# Fitting a nanobody to NimA, swap by swap

The surface this nanobody covers on NimA, a nitroimidazole reductase from Nocardiaceae, consists mainly of a helix and its neighbouring loops. It mixes acidic and basic side chains with small polar residues and a tryptophan.

Target sequence: MSEPVTHPGGEPLSEDRCWEHLATSNLGRLIVVVEGRPEVFPVNYAVGDRTVVFRTGEGDKLAELTVYPNIAFEVDHVDETLAWSVVLHGRARTLTHYDEIQRAEELDLHAWAPGEKYNFVVIEPADLTGRRFTRTPA

Starting nanobody: QVQLVESGGGLVQAEGSLRLSCLVSGDILLLQPPGWYRQAPGKQREFVARIRYYNEIKYADSVRGRFTISKDNSKKTLYLQMGSLQPEDTAVYYCRLRVDRIYWGQGTQVTVSS

Structure prediction before any mutation:
């Protein structure tokens, strides 16, 4: 009978290193709790000013609320030389002020289909945690 | 703290060449290299070239075929080789790095005389 294999997490990432890693990716998962059920929304994001920003389309469940006070956001990456993950807890809110919308339009977010209506959502972090595995020869 | 320092600007005749450098310093892994931007007098700052995720390179249409971006990770340095320069390329050239926020260098002046 074999014991379960436990893999301790990788090196913990400081907050600054978490942001460095988030800046290298554009796909993450937003987790919200709706009526006691966790809902997961894959989103294409960009890093703002220590914030995460993405677009929602008209008709998305995310677009129905202006504020989500308790959310999680997760990004990870795996390739031959490294793996890392970052989890962020905070709040999400839909941008309604012109100045914020103008700054969000300047982020390098993935193109949205022409003619589609969208909103910007900003994730304002309360905390970030992350881990990183690097591959080294034995 | 992160700092970006551009160098290599100067005065050059039309059809000439220049090579700009951007040195990144500070406590940073530099997982993604900076990009190049420029601002001509009286105009908005505009994108020139960047190396995107996983080494994908993008150029502004106005410079494609004339400019080449490259990097040397061991030296934390980004380069912009500018060829076939024209007077409309006259601008202050900046490197820009997005990490937790956007960092700009102070810029280096490029002046192309006719």
């Amino acid at each position: 009978m074999s014991e379960p294999v436990t893999h301790p997490g990788g090196e913990p990432l400081s907050e600054d290193r978490c942001w460095e890693h988030l800046a290298t990716s554009n796909l993450g998962r937003l987790i919200v709790v709706v009526e006691g059920r966790p809902e997961v929304f894959p989103v294409n994001y960009a890093v703002g000013d220590r914030t995460v920003v993405f677009r929602t389309g008209e008709g998305d469940k995310l677009a129905e609320l202006t504020v989500y006070p308790n959310i999680a956001f997760e990004v990870d990456h795996v390739d031959e030389t490294l793996a890392w993950s970052v989890v962020l807890h905070g709040r999400a809110r839909t941008l309604t002020h012109y100045d914020e919308i103008q700054r969000a339009e300047e982020l390098d977010l993935h193109a949205w289909a022409p003619g589609e209506k969208y909103n910007f959502v900003v994730i304002e972090p309360a905390d970030l945690t992350g881990r990183r595995f690097t591959r080294t020869p034995a | 703290q992160v700092q970006l320092v551009e160098s290599g600007g100067g005065l050059v005749q039309a059809e000439g060449s220049l090579r700009l450098s951007c040195l990144v310093s500070g406590d940073i892994l530099l997982l993604q290299p900076p990009g190049w931007y420029r601002q001509a007098p009286g105009k908005q700052r505009e994108f020139v070239a960047r190396i995107r995720y996983y080494n994908e390179i993008k150029y502004a249409d106005s410079v494609r075929g004339r400019f080449t971006i490259s990097k040397d990770n061991s030296k934390k340095t980004l380069y912009l080789q500018m060829g076939s320069l024209q007077p409309e390329d006259t601008a202050v050239y900046y490197c820009r790095l997005r990490v937790d926020r956007i960092y700009w260098g102070q810029g280096t002046q490029v002046t192309v005389s006719s």

Residues are numbered sequentially along each chain, not by an antibody scheme. All structures and outcomes here are computed, with no binding measured.

At the start, the binder's CDR1 loop lies along the target helix from Arg17 to Thr24. CDR2 reaches target Ser25, Asn26 and Asp108, while CDR3 meets Trp19, Glu20 and the loop from Val47 to Arg50. Each trial alters the template, meaning the best design so far, and its swaps carry forward only if the prediction improves.

## Trial 1: Y53N/D100Y

Q: What happens with Y53N in CDR2 and D100Y in CDR3?

A: Predicted affinity falls. In the template, Tyr53 rests on target Thr24, Ser25 and Asn26, and Asp100 forms a salt bridge with target Arg50. The swaps remove that ring and that charge, but the variant cannot be placed reliably, so its contacts are unknown.

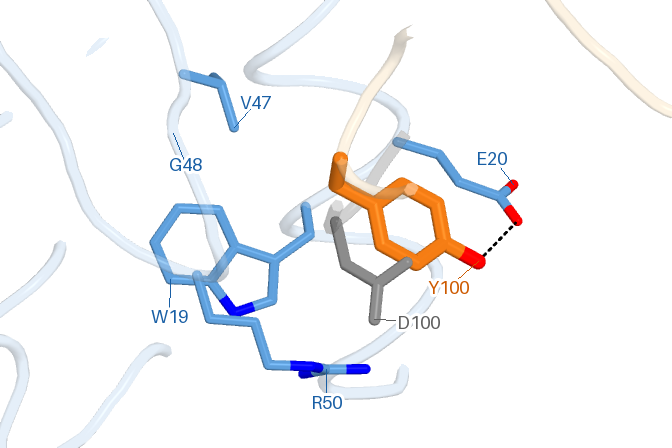
D100Y beside target Trp19, Val47 and Arg50, with the old side chain gray, the new one orange and target residues blue. Each close-up shows one of several predicted models, with close polar atoms joined by dashes; only those that persist from model to model count as bonds in the text.

## Trial 2: D27Y/R50Y

Q: How do the tyrosines of D27Y/R50Y fare?

A: The variant is predicted to bind worse. Binder Asp27 pairs with target Arg17, and binder Arg50 with target Asp108. Neutral tyrosine can form neither salt bridge, a plausible cost, though there is no dependable pose to check.

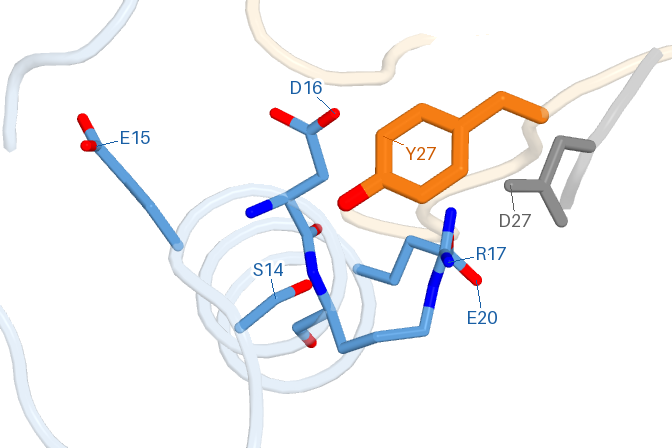
D27Y, laid onto the template's pose, near target Asp16, Arg17 and Glu20.

## Trial 3: L29E/R98H

Q: What comes of L29E in CDR1 with R98H in CDR3?

A: Predicted affinity rises sharply, and this becomes the template. Arg98 hydrogen-bonds to the backbone of target Val47, whereas His98 bonds to the backbone of both Val47 and Gly48, so the shorter side chain may suit this loop. Glu29 retains leucine's contact with target Arg17 and its backbone bond to Glu20, though it brings like charges together. Binder Leu30 also replaces Leu31 against target Glu20 and His21. Either swap could be responsible.

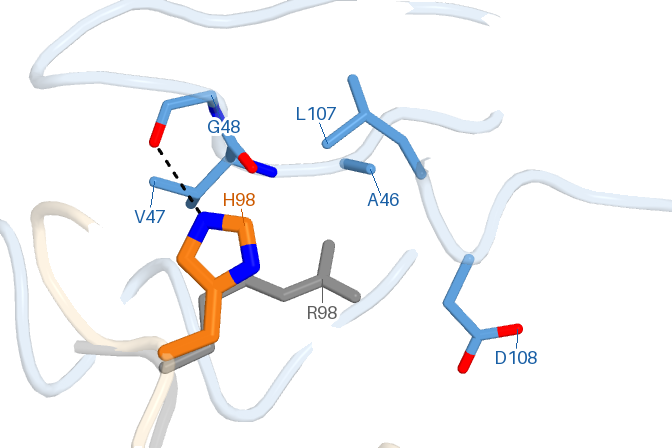
R98H with target Val47, Gly48 and Asp108.

## Trial 4: L30N/D100Y

Q: How does the new template respond to L30N/D100Y?

A: It is predicted to bind much worse. Leu30 lies against target Glu20 and His21, and Asp100 against target Trp19 and Arg50. Giving up a hydrophobic contact and a charge pair may weaken both loops' hold, but the new arrangement is too uncertain to tell.

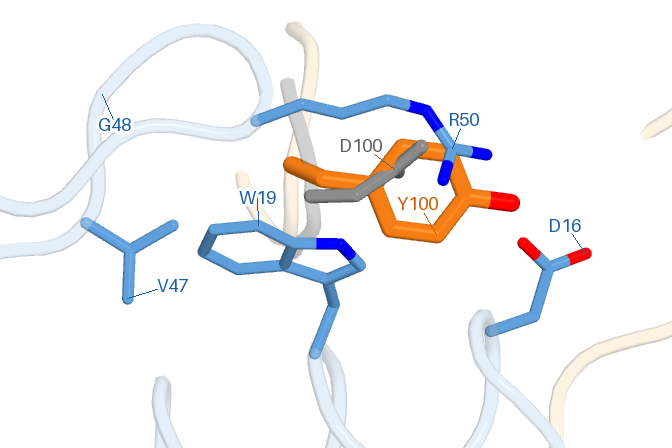
D100Y among target Asp16, Trp19 and Arg50.

## Trial 5: Q32P/D100Y

Q: What if Q32P accompanies D100Y instead?

A: Predicted affinity drops. Pro32 touches target Ala23 where glutamine touches Thr24. Tyr100 keeps the backbone bond to target Arg50 and reaches Asp16, but forfeits the salt bridge, and binder Arg101 loses its own with target Asp49. These losses may outweigh a new bridge from binder Glu29 to target Arg132.

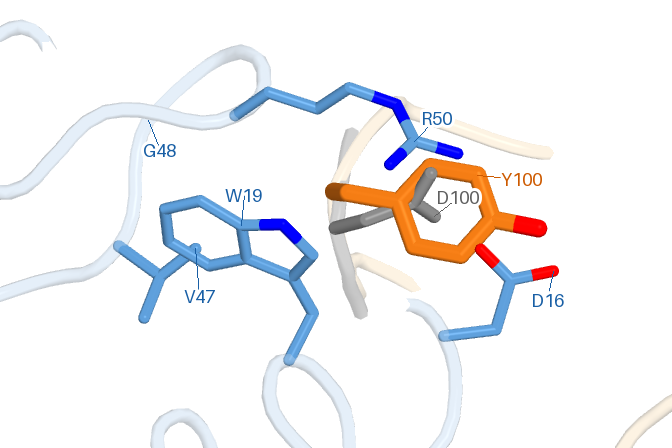
D100Y near target Trp19, Gly48 and Arg50.

## Trial 6: P33L/Y53N

Q: Where does P33L/Y53N lead?

A: Predicted affinity is essentially unchanged, so the template stays. Leu33, like proline, only grazes the target. Asn53 trades tyrosine's packing on target Ser25 and Asn26 for hydrogen bonds to Asn26 and the Ala23 backbone. Binder Glu29 gains a salt bridge to target Arg132 while binder Leu30 leaves the helix, so gains and losses may cancel.

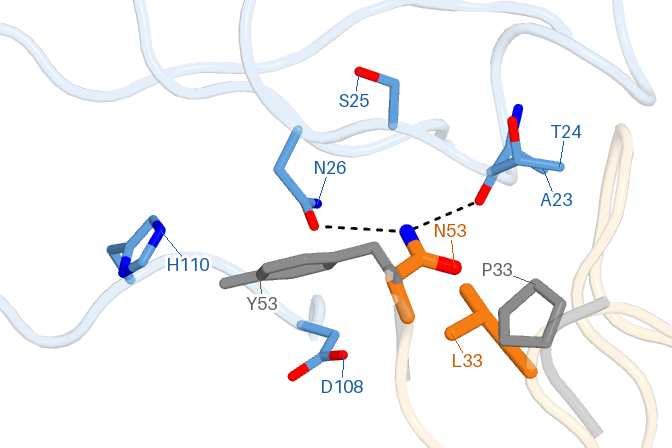
Y53N and P33L with target Ala23, Thr24, Ser25 and Asn26.

## Trial 7: D27E/R52Y

Q: What is the effect of D27E in CDR1 and R52Y in CDR2?

A: Predicted affinity falls steeply. Glu27 keeps the backbone bond to target Arg17 but loses the salt bridge, suggesting that length matters as well as charge. Tyr52 rests on target Asp108 and bonds to its backbone, without arginine's charge pairing. Either loss could contribute.

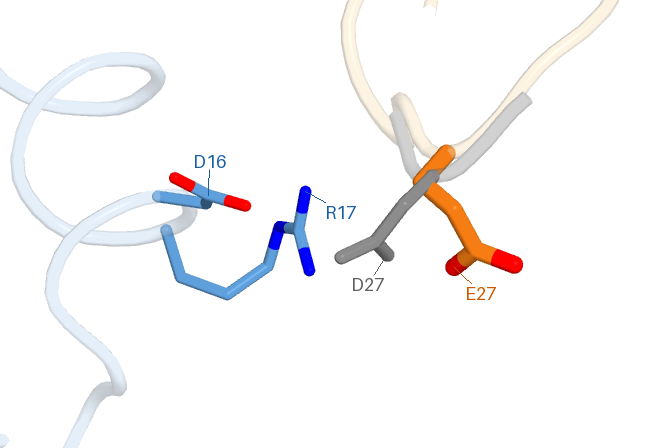
D27E beside target Asp16 and Arg17.

## Trial 8: I28R/P33W

Q: How does CDR1 take the larger side chains of I28R/P33W?

A: This design is predicted to bind far worse. In the template, Ile28 leans on target Glu20 and Pro33 brushes target Ala23. Extra bulk might disturb the loop, but without a trustworthy pose the cause remains open.

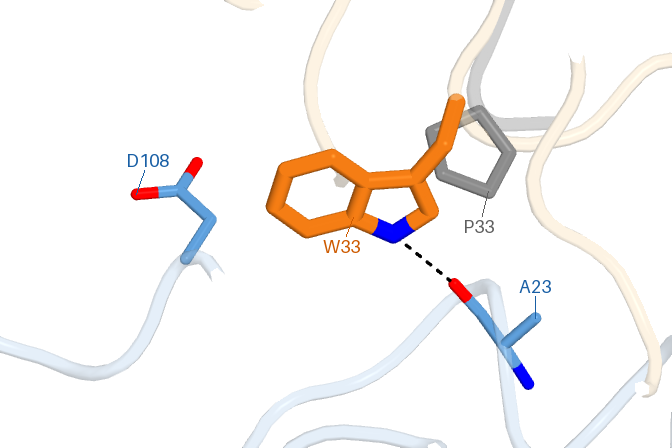
P33W with target Ala23 and Asp108.

## Trial 9: R52L/Y53F

Q: What follows when R52L/Y53F makes CDR2 more hydrophobic?

A: Predicted affinity takes a large fall. Leu52 scarcely reaches target Asp108, arginine's salt-bridge partner. Phe53 still covers target Ser25 and Asn26, although binder Tyr54 loses its hydrogen bonds there. Since the ring contact survives, the missing charge is the likelier explanation.

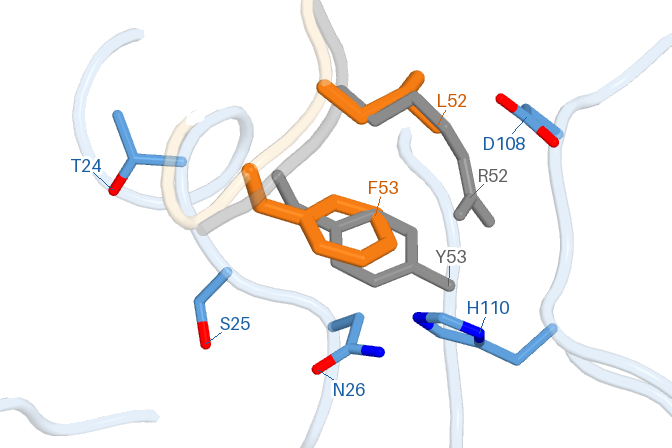
Y53F and R52L near target Ser25, Asn26 and Asp108.

## Trial 10: P33S/V99A

Q: What do the small side chains of P33S/V99A do?

A: The nanobody is predicted to bind much worse. Ser33, like proline, skims target Ala23. Val99 sits against target Glu20, but Ala99 makes only glancing contacts, and binder Leu30 also stops packing on Glu20. A looser fit along the helix may be the cost.

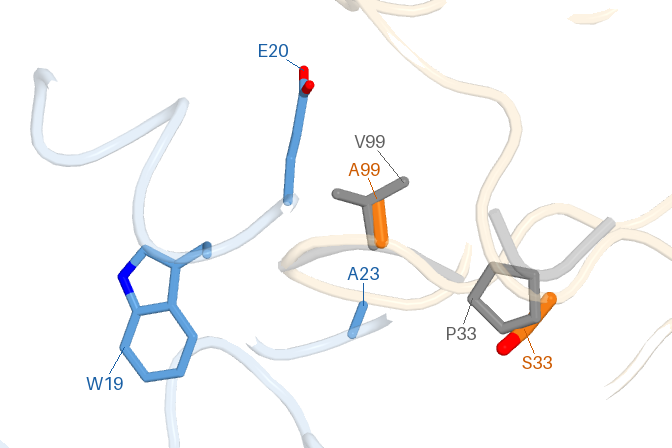
V99A and P33S with target Trp19, Glu20 and Ala23.

## Trial 11: D100N/R101K

Q: How do the conservative swaps D100N/R101K play out in CDR3?

A: Predicted affinity falls. Asn100 preserves the packing on target Trp19 and the backbone bond to target Arg50, but not the salt bridge. Lys101 stays positive yet hardly meets target Asp49, arginine's partner. New contacts elsewhere, including binder Glu29 with target Arg132, apparently fail to compensate.

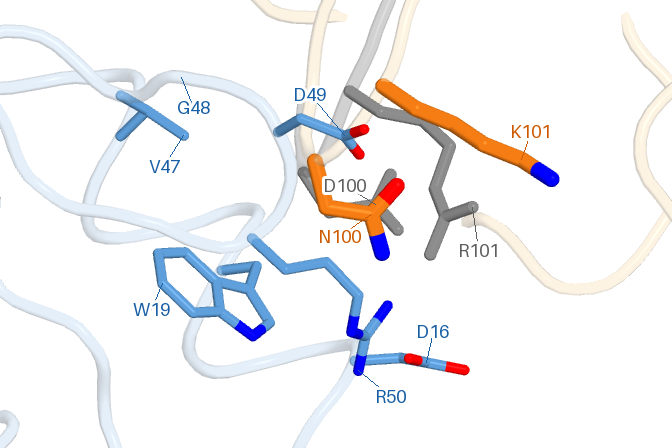
D100N and R101K beside target Trp19, Asp49 and Arg50.

## Trial 12: I28V/L30D

Q: What does I28V/L30D do in CDR1?

A: It lowers predicted affinity greatly. Ile28 and Leu30 both lie against target Glu20, so an aspartate at position 30 could be repelled. That is an inference from the template, because the variant's placement is unresolved.

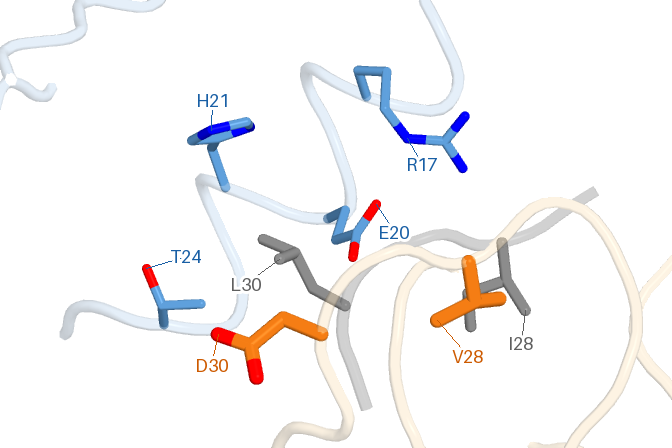
L30D and I28V with target Arg17, Glu20 and His21.

## Trial 13: R52Q/Y53S

Q: How does CDR2 fare with the neutral, polar pair R52Q/Y53S?

A: The result is predicted to bind worse. Gln52 offers target Asp108 a hydrogen bond in place of a salt bridge. Ser53 touches target Ser25 but loses tyrosine's contact with Asn26. Each seems only a partial substitute.

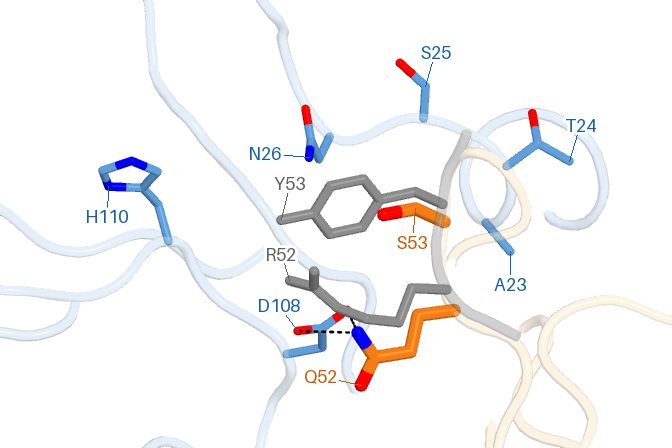
Y53S and R52Q near target Ser25, Asn26 and Asp108.

## Trial 14: Q32P/Y54K

Q: What happens when Q32P is paired with Y54K?

A: Predicted affinity rises, and both swaps join the template. Pro32 rests on target Ala23 as well as Thr24, glutamine's contact, and binder Glu29 no longer crowds the like charge of target Glu20. Lys54 finds no lasting partner, giving up tyrosine's packing and hydrogen bonds at target Ser25 and Asn26. Proline may settle CDR1 against the helix, but it also appears in the unfavorable trial 5, and neither swap is tested alone.

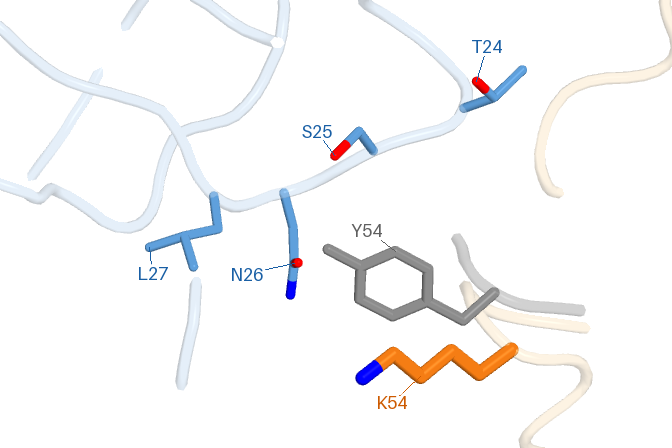
Y54K with target Thr24, Ser25 and Asn26.

## Trial 15: L30F/R101Y

Q: What do the aromatic rings of L30F/R101Y bring?

A: A steep drop in predicted affinity. Phe30 keeps leucine's contacts and adds target Thr24. Tyr101 lies on target Asp49 and Arg50 but cannot reproduce arginine's salt bridge to Asp49, and binder Glu29 again approaches target Glu20. Added packing seems a poor trade for these electrostatic changes.

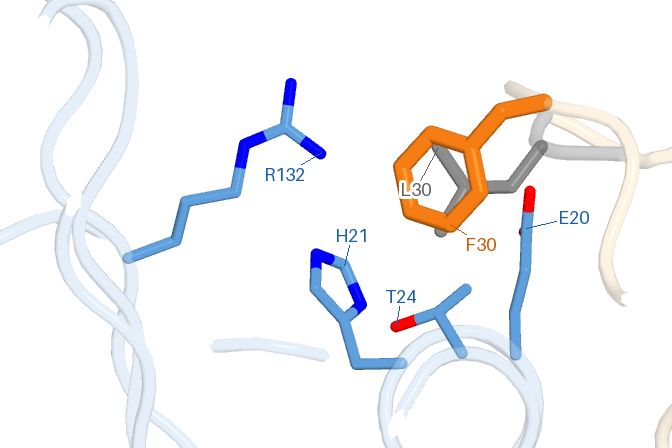
L30F beside target Glu20, His21 and Thr24.

## Trial 16: D100S/R101S

Q: How does CDR3 respond to the serines of D100S/R101S?

A: The variant is predicted to bind far worse. Ser100 keeps aspartate's packing and backbone bond and hydrogen-bonds to target Arg50, while Ser101 only grazes target Asp49. Neither position retains its salt bridge, and binder His98 loses its bond to target Val47. Together these losses probably loosen CDR3.

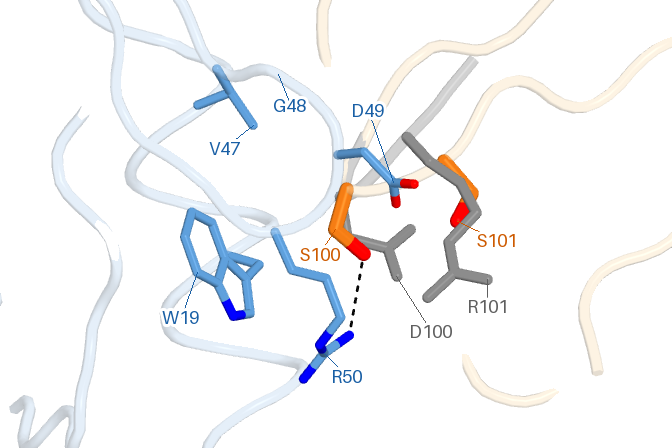
D100S and R101S with target Trp19, Asp49 and Arg50.

## The resulting design: L29E/Q32P/Y54K/R98H

The best design comes from trial 14 and includes the swaps of trial 3. It is predicted to bind far better than the starting nanobody, with moderate confidence in the modelled interface.

Final sequence: QVQLVESGGGLVQAEGSLRLSCLVSGDIELLPPPGWYRQAPGKQREFVARIRYKNEIKYADSVRGRFTISKDNSKKTLYLQMGSLQPEDTAVYYCRLHVDRIYWGQGTQVTVSS

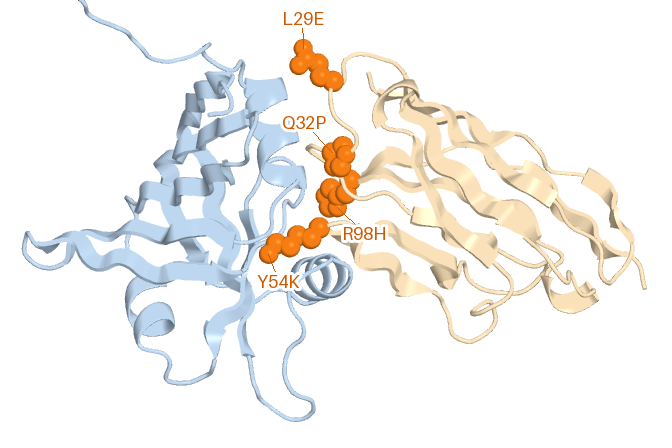
The whole final complex, with the target pale blue, the binder pale orange and side chains that differ from the start as orange spheres.

## What this target wants

The predictions favor matched charges across the binder's loops: Asp27 for target Arg17, Arg50 and Arg52 for target Asp108, Asp100 for target Arg50, and Arg101 for target Asp49. Every trial that alters one of these lowers predicted affinity, although paired swaps leave each position's share uncertain.

Between the charges, they favor hydrophobic Leu30 and Val99 against the target helix, and the combination of Glu29 with His98, whose hydrogen bonds reach the target's Val47 and Gly48 backbone. Pro32 with Lys54 adds a further predicted gain, so the contacts of binder Tyr54 appear dispensable. Position 53 seems to accept either a tyrosine that packs or, alongside Leu33, an asparagine that hydrogen-bonds.

The predictions argue against polar residues at binder position 30, extra bulk at 28 and 33 together, and shrinking 99 alongside P33S. Most consistently, they disfavor trading a salt bridge for packing or a neutral hydrogen bond. Even swaps that preserve charge, such as D27E and R101K, can lose the modelled pairing.